The target is the purine catabolism protein PucG from Thermaceae, or possibly one domain of it. Its binding site is the exposed edge of a β-strand, flanked by two helices.

Target sequence: MVLLTPGPTPIHPLVQAALARPMRGHLDPETLATNRRIRGYLEALFGAGEGALLAAMPGSGSLGMEAGLTNLASQGDAVLLLVNGTFGERMVEIAHAYGMHYTVLRAEPGQPIDPQAVQEALSRRQYQLVTLVHGETSTGVINPAAEIAALVREHGAYFMLDAVTTAAMMPLSMVEMGVDYAFTGSQKCLSAPPGLAPFALSRRGRERLGKAHVPGWYSDLTRVAVYWEQEGYFCTSPVLLHFALEEALRLALEEGLEKRYQRARRLYGQVLSLLEELGFSAYAAPEARLHTVLTVRPPQGWSEAEIRKGLYQRGVSVAGGIGPTAGKVLRLGLMGESAREEHYRAFFRALGEVMGKDGLEEAFLERAQPAAV

Starting minibinder: KTFVETVAPGVDLSAFKSAEEMKAFAEANPDKLSVYGDGDEDELEEYYDYLFFYYYYDFRRRR

All structures and binding outcomes here are computed, not measured. The binder has 63 residues, so every higher residue number below belongs to the target.

At the start, the binder's first strand pairs with target Y102 and V104 through backbone hydrogen bonds. Its second helix lies against target R106 and the helix bearing E89, V92, E93 and H96, while its second strand reaches R124. Each design makes swaps in the best binder so far, the incumbent.

## Design 1: Y47F+D58F

In the binder's second helix, Y47 grazes target R106 and D58 has no steady partner. The variant is predicted to bind far less tightly than the starting design, which remains the incumbent. No reliable pose emerges, so contacts cannot explain the loss.

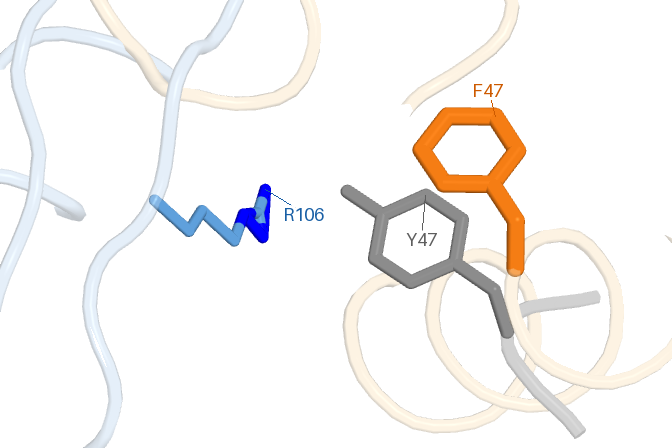
Y47F overlaid on the earlier pose near R106, with the old side chain gray, the new one orange and target residues blue. The close-ups each come from a single predicted structure, whose polar contacts are dashed; the text goes by what most predictions agree on, which may be fewer bonds.

## Design 2: E5Y+D58N

Strand residue E5 pairs with and rests against target V104, and forms a salt bridge to R106; D58 makes no lasting contact. With E5Y+D58N, the modelled complex is tighter, and both swaps carry forward.

Y5 keeps the V104 contacts without the salt bridge, N58 stays unengaged, and binder G10 gains a backbone hydrogen bond to target G99. Extended backbone pairing may explain the gain, though neither swap is isolated.

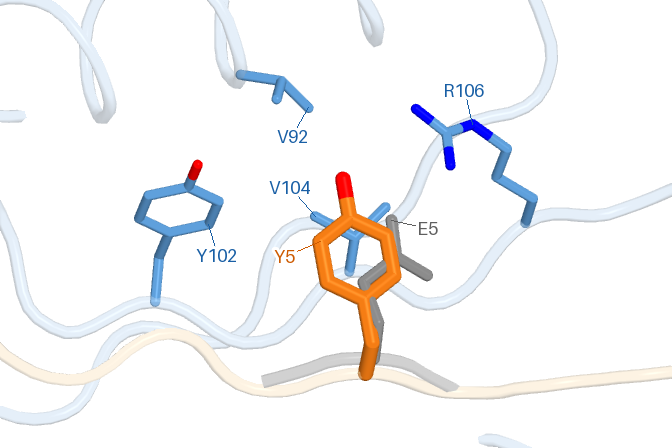
E5Y beside target V92, Y102, V104 and R106.

## Design 3: Y5L+F59Y

Y5 lies against target V104, and helix residue F59 covers V92, E93 and H96. After these swaps, the complex is predicted to form less readily. L5 keeps only the backbone pairing, Y59 leaves V92, and the G10 bond disappears. Looser packing is a plausible cause.

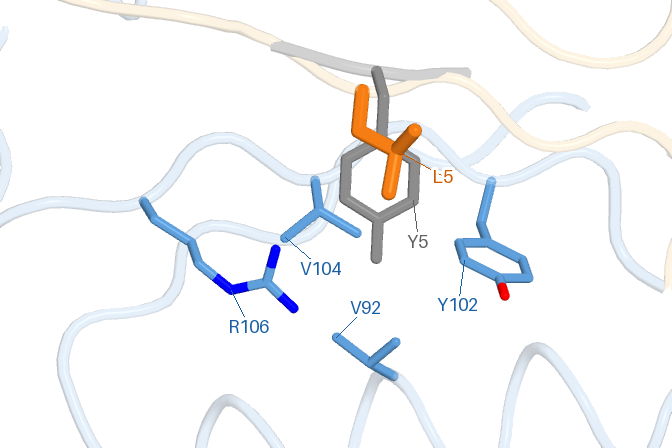
Y5L among target V92, Y102, V104 and R106.

## Design 4: Y5L+L51Y

Y5 touches target V104, while helix residue L51 only brushes R106. If these swaps were made, binding would probably be severely compromised. Y51 settles against R106, but binder Y50 loses its hydrogen bond there, L5 stops packing against V104, and G10 releases G99. The added contacts apparently cannot compensate.

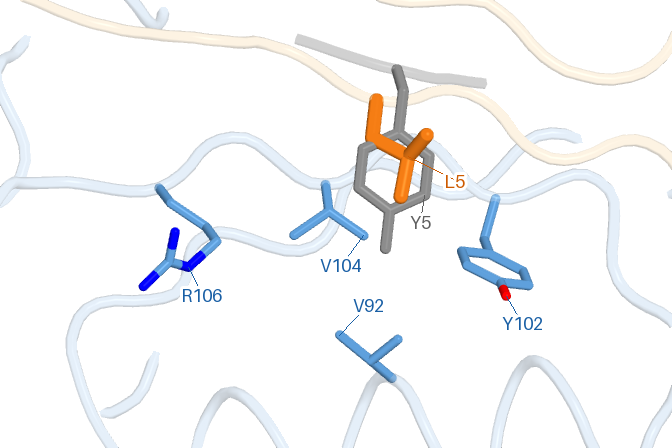
Y5L with target V104 and nearby V92, Y102 and R106.

## Design 5: A8F+F59Y

Loop residue A8 skims target M100 and H101; F59 covers V92, E93 and H96. This variant is expected to bind much less tightly than the incumbent. F8 reaches H101, but the G10 bond is lost and Y59 leaves V92. A bulky ring may disturb the loop, or the added hydroxyl may fit poorly.

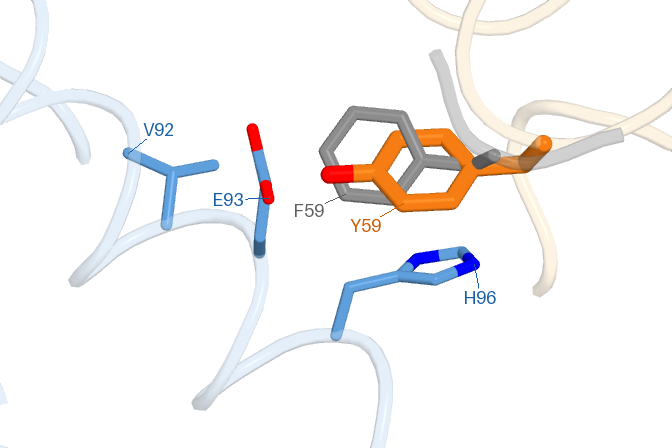
F59Y beside target V92, E93 and H96.

## Design 6: Y50E+Y54F

On the binder helix, Y50 hydrogen-bonds to target R106, while Y54 bonds to E89 and touches V92. When both swaps are introduced, predicted binding is about the same, and the incumbent stays. E50 disengages, whereas F54 spreads across E89, V92 and E93. Wider packing may offset the lost hydrogen bonds.

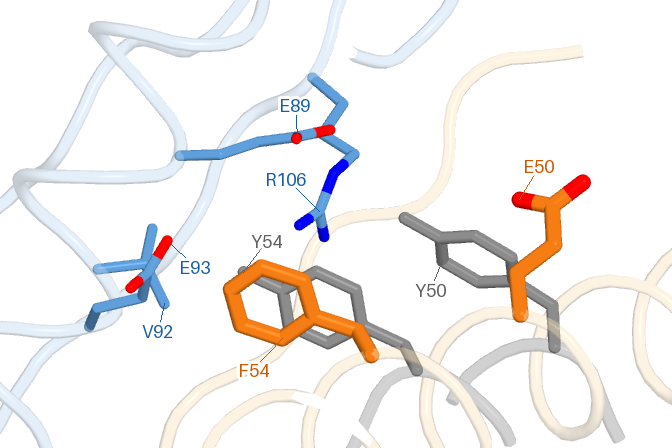
Y50E+Y54F with target E89, V92, E93 and R106.

## Design 7: Y47F+Y54F

Y47 scarcely reaches target R106, and Y54 contacts E89 and V92. With both hydroxyls removed, the complex is predicted to form more readily, making this the new incumbent.

F47 now leans on R106, and F54 adds E93. Binder F3 gains a backbone hydrogen bond to R106, T2 meets L105, and L13 meets H96. Charged side chains have nonpolar stems, which may suit these plain rings, but the credit belongs to the pair.

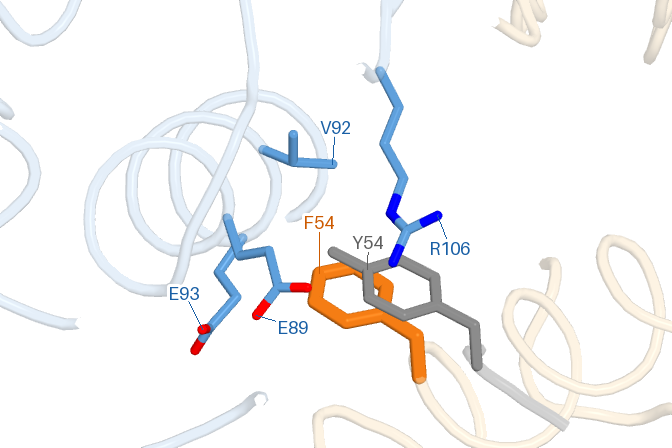
Y54F beside target E89, V92, E93 and R106.

## Design 8: V7R+Y36D

V7 pairs with and packs against target Y102; Y36, on the second strand, lies along R124 and hydrogen-bonds to it. Were these swaps made, binding would probably suffer greatly.

R7 keeps Y102 and adds G99 and the M100 backbone, while D36 forms a salt bridge with R124. The contacts do not readily explain the loss, though stripping water from new charges can cost more than their bonds repay.

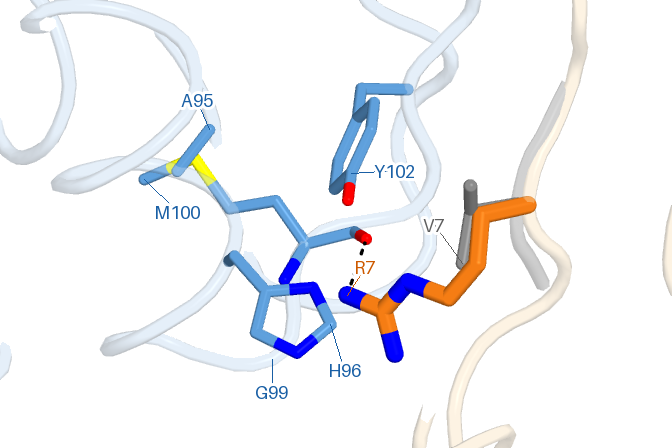
V7R near target H96, G99, M100 and Y102.

## Design 9: K1E+Y5E

Terminal K1 grazes target R106 and E108, and Y5 holds V104. The modelled variant binds far less tightly than the incumbent. The binder adopts a different pose in which neither glutamate makes steady contact, suggesting that the added negative charge or the missing ring unsettles strand pairing.

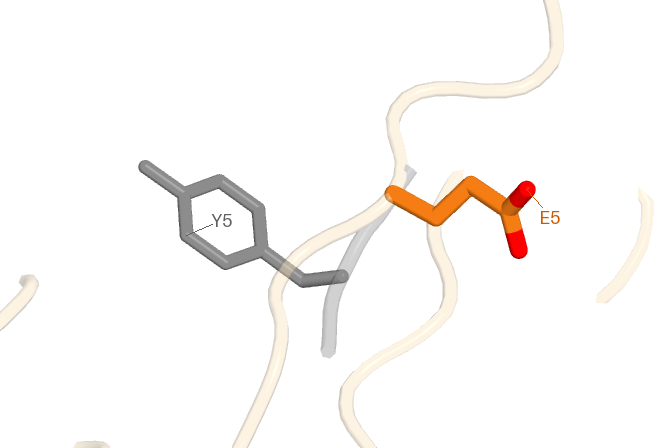
Y5E, with the earlier binder overlaid on the new pose and no target residue near enough to draw.

## Design 10: F54Y+F59R

F54 covers target E89, V92 and E93, and F59 now covers E93, H96 and A97. With these swaps, the predicted complex is weaker. Y54 retains only E89, R59 finds no steady partner, and the F3 backbone bond goes. Despite its glutamates, this target helix seems to prefer nonpolar cover.

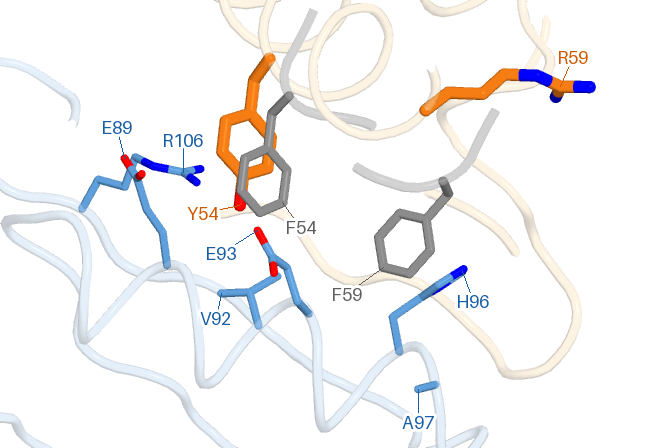
F54Y+F59R with target E89, V92, E93, H96 and A97.

## Design 11: Y5I+F54N

Y5 rests on target V104, and F54 spans E89, V92 and E93. After the swaps, the complex is expected to form much less readily. I5 preserves the V104 contacts, but N54 hardly reaches E89, and binder Y55 loses H96 and Y102. A small polar residue probably cannot replace the ring's broad surface.

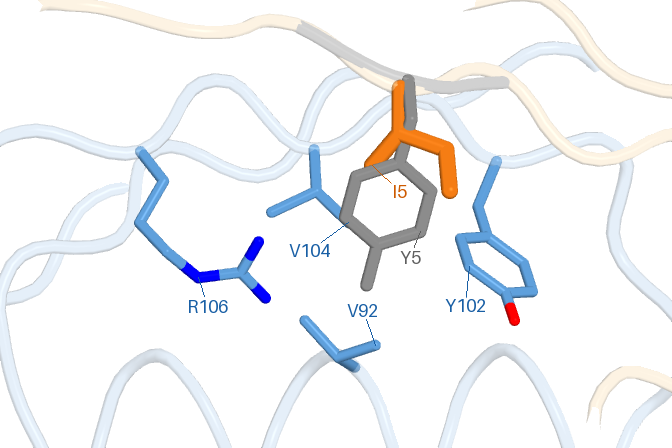
Y5I among target V92, Y102, V104 and R106.

## Design 12: Y55I+F59Y

Helix residue Y55 touches target H96 and hydrogen-bonds to Y102; F59 spans E93, H96 and A97. If both were swapped, binding would probably be compromised. I55 loses contact and Y59 keeps only H96. Isoleucine lacks tyrosine's reach and hydroxyl, which may account for part of the loss.

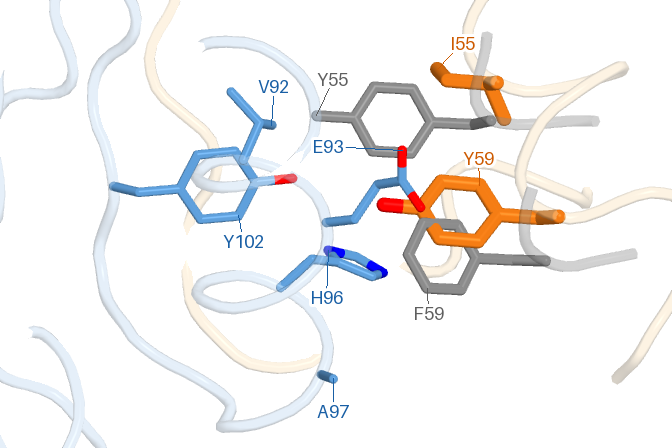
Y55I+F59Y near target E93, H96, A97 and Y102.

## Design 13: A8N+F59I

A8 brushes target M100 and H101, and F59 lies across E93, H96 and A97. This variant is predicted to bind about as tightly as the incumbent, which is retained. N8 hydrogen-bonds to H101, while I59 touches only H96. The new bond may balance the smaller footprint.

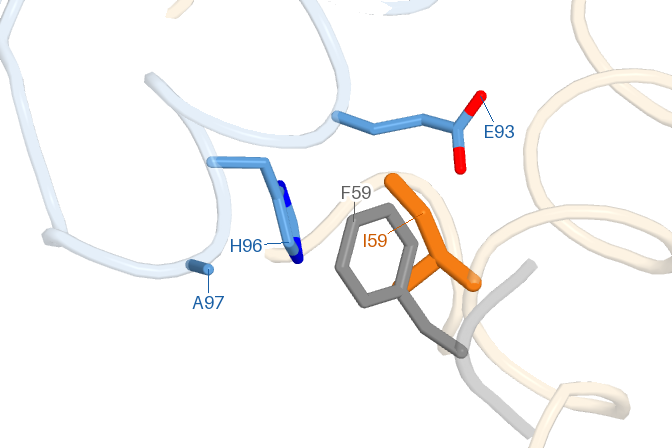
F59I beside target E93, H96 and A97.

## Design 14: T2W+Y36Q

Loop residue T2 sits against target L105, and Y36 holds R124. When these swaps are introduced, the computed complex is weaker. W2 trades L105 for A117, and Q36 all but leaves R124. The new contact seemingly does not repay those given up.

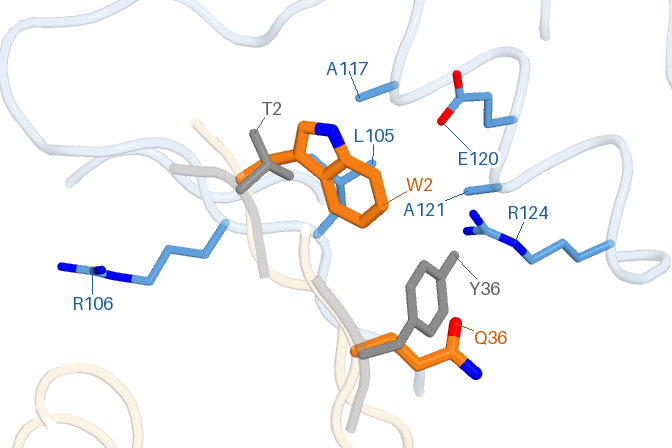
T2W+Y36Q with target L105, A117, A121 and R124.

## Design 15: V4W+Y55Q

Strand residue V4 touches target L105, and Y55 bridges H96 and Y102. Upon these swaps, the complex is predicted to form far less readily. W4 adds T103, E120, A121 and R124, but Q55 abandons both partners and the F3 backbone bond disappears. Either the lost bridge or crowding by tryptophan could be responsible.

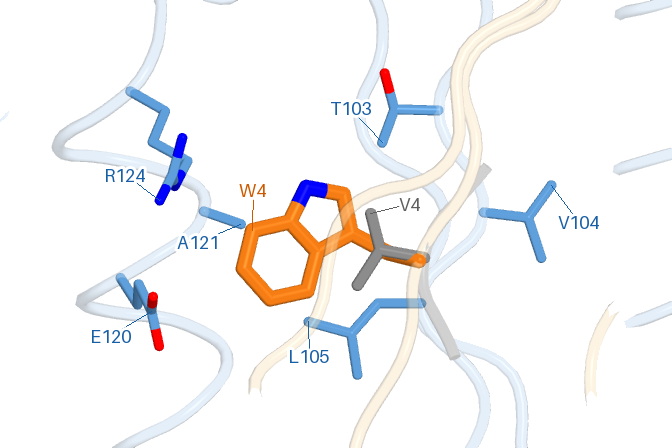
V4W among target T103, L105, E120, A121 and R124.

## Design 16: Y5L+F59Y

This pair returns on the newer incumbent, where Y5 contacts target V104 and F59 covers E93, H96 and A97. If it were introduced here, binding would probably be greatly weakened. L5 keeps its V104 contacts, but Y59 retains only H96 and binder L13 leaves H96. Reduced cover of the target helix may contribute.

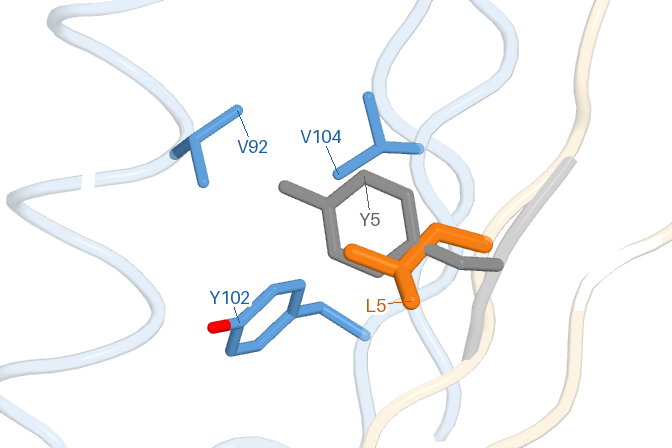
Y5L beside target V92, Y102 and V104.

## Design 17: Y5E+Y50F

Y5 pairs with target V104, while Y50 now hydrogen-bonds to E89 and lies against E89 and R106. The variant is predicted to bind far less tightly than the incumbent. Its pose is too uncertain to support a structural explanation.

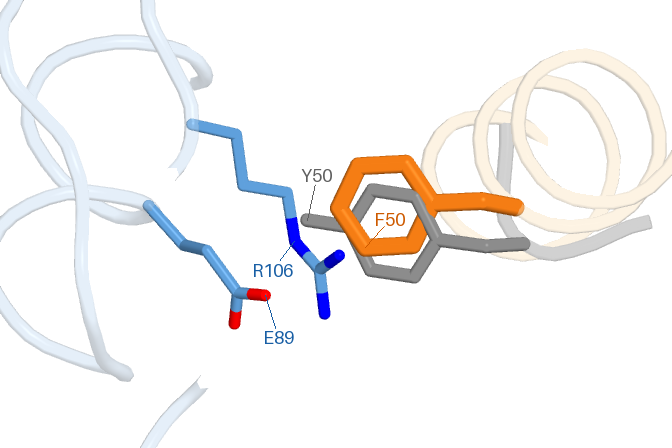
Y50F overlaid on the earlier pose, with target E89 and R106.

## What the target wants

The best binder overall is design 7, which carries E5Y+Y47F+Y54F+D58N and is predicted to bind far better than the start, with a confidently modelled interface.

Final sequence: KTFVYTVAPGVDLSAFKSAEEMKAFAEANPDKLSVYGDGDEDELEEFYDYLFFFYYYNFRRRR

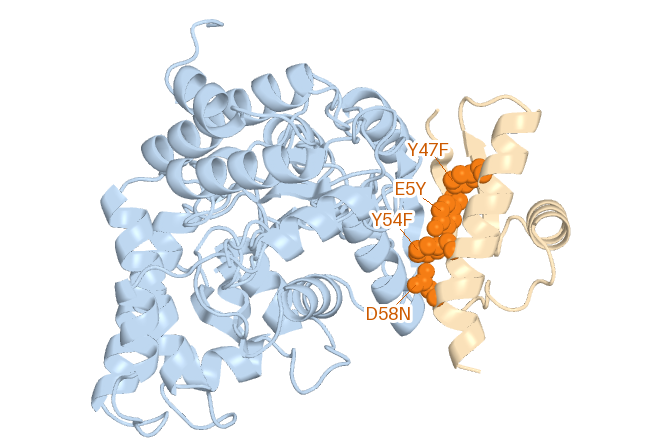
The final complex, with the target pale blue, the binder pale orange and side chains changed from the start as orange spheres.

The predictions favor extended backbone pairing, with binder F3, Y5, V7 and G10 bonded to target R106, V104, Y102 and G99. They favor tyrosine at position 5 and compact side chains at 2, 4 and 7. Because swaps come in pairs, each preference is an inference.

On the binder helix, they favor phenylalanine at 47 against target R106 and at 54 across E89, V92 and E93, plus a nonpolar residue at 59 against H96. Tyrosine suits positions 36 and 55, where it both packs and hydrogen-bonds; position 50 appears more tolerant.

They disfavor glutamate or aliphatic residues at 5, new charges at 7 and 36, tyrosine or arginine at 59, and removing the rings at 54 and 55. Extra contacts alone do not ensure tighter predicted binding, especially when they come at the expense of strand pairing or helix packing.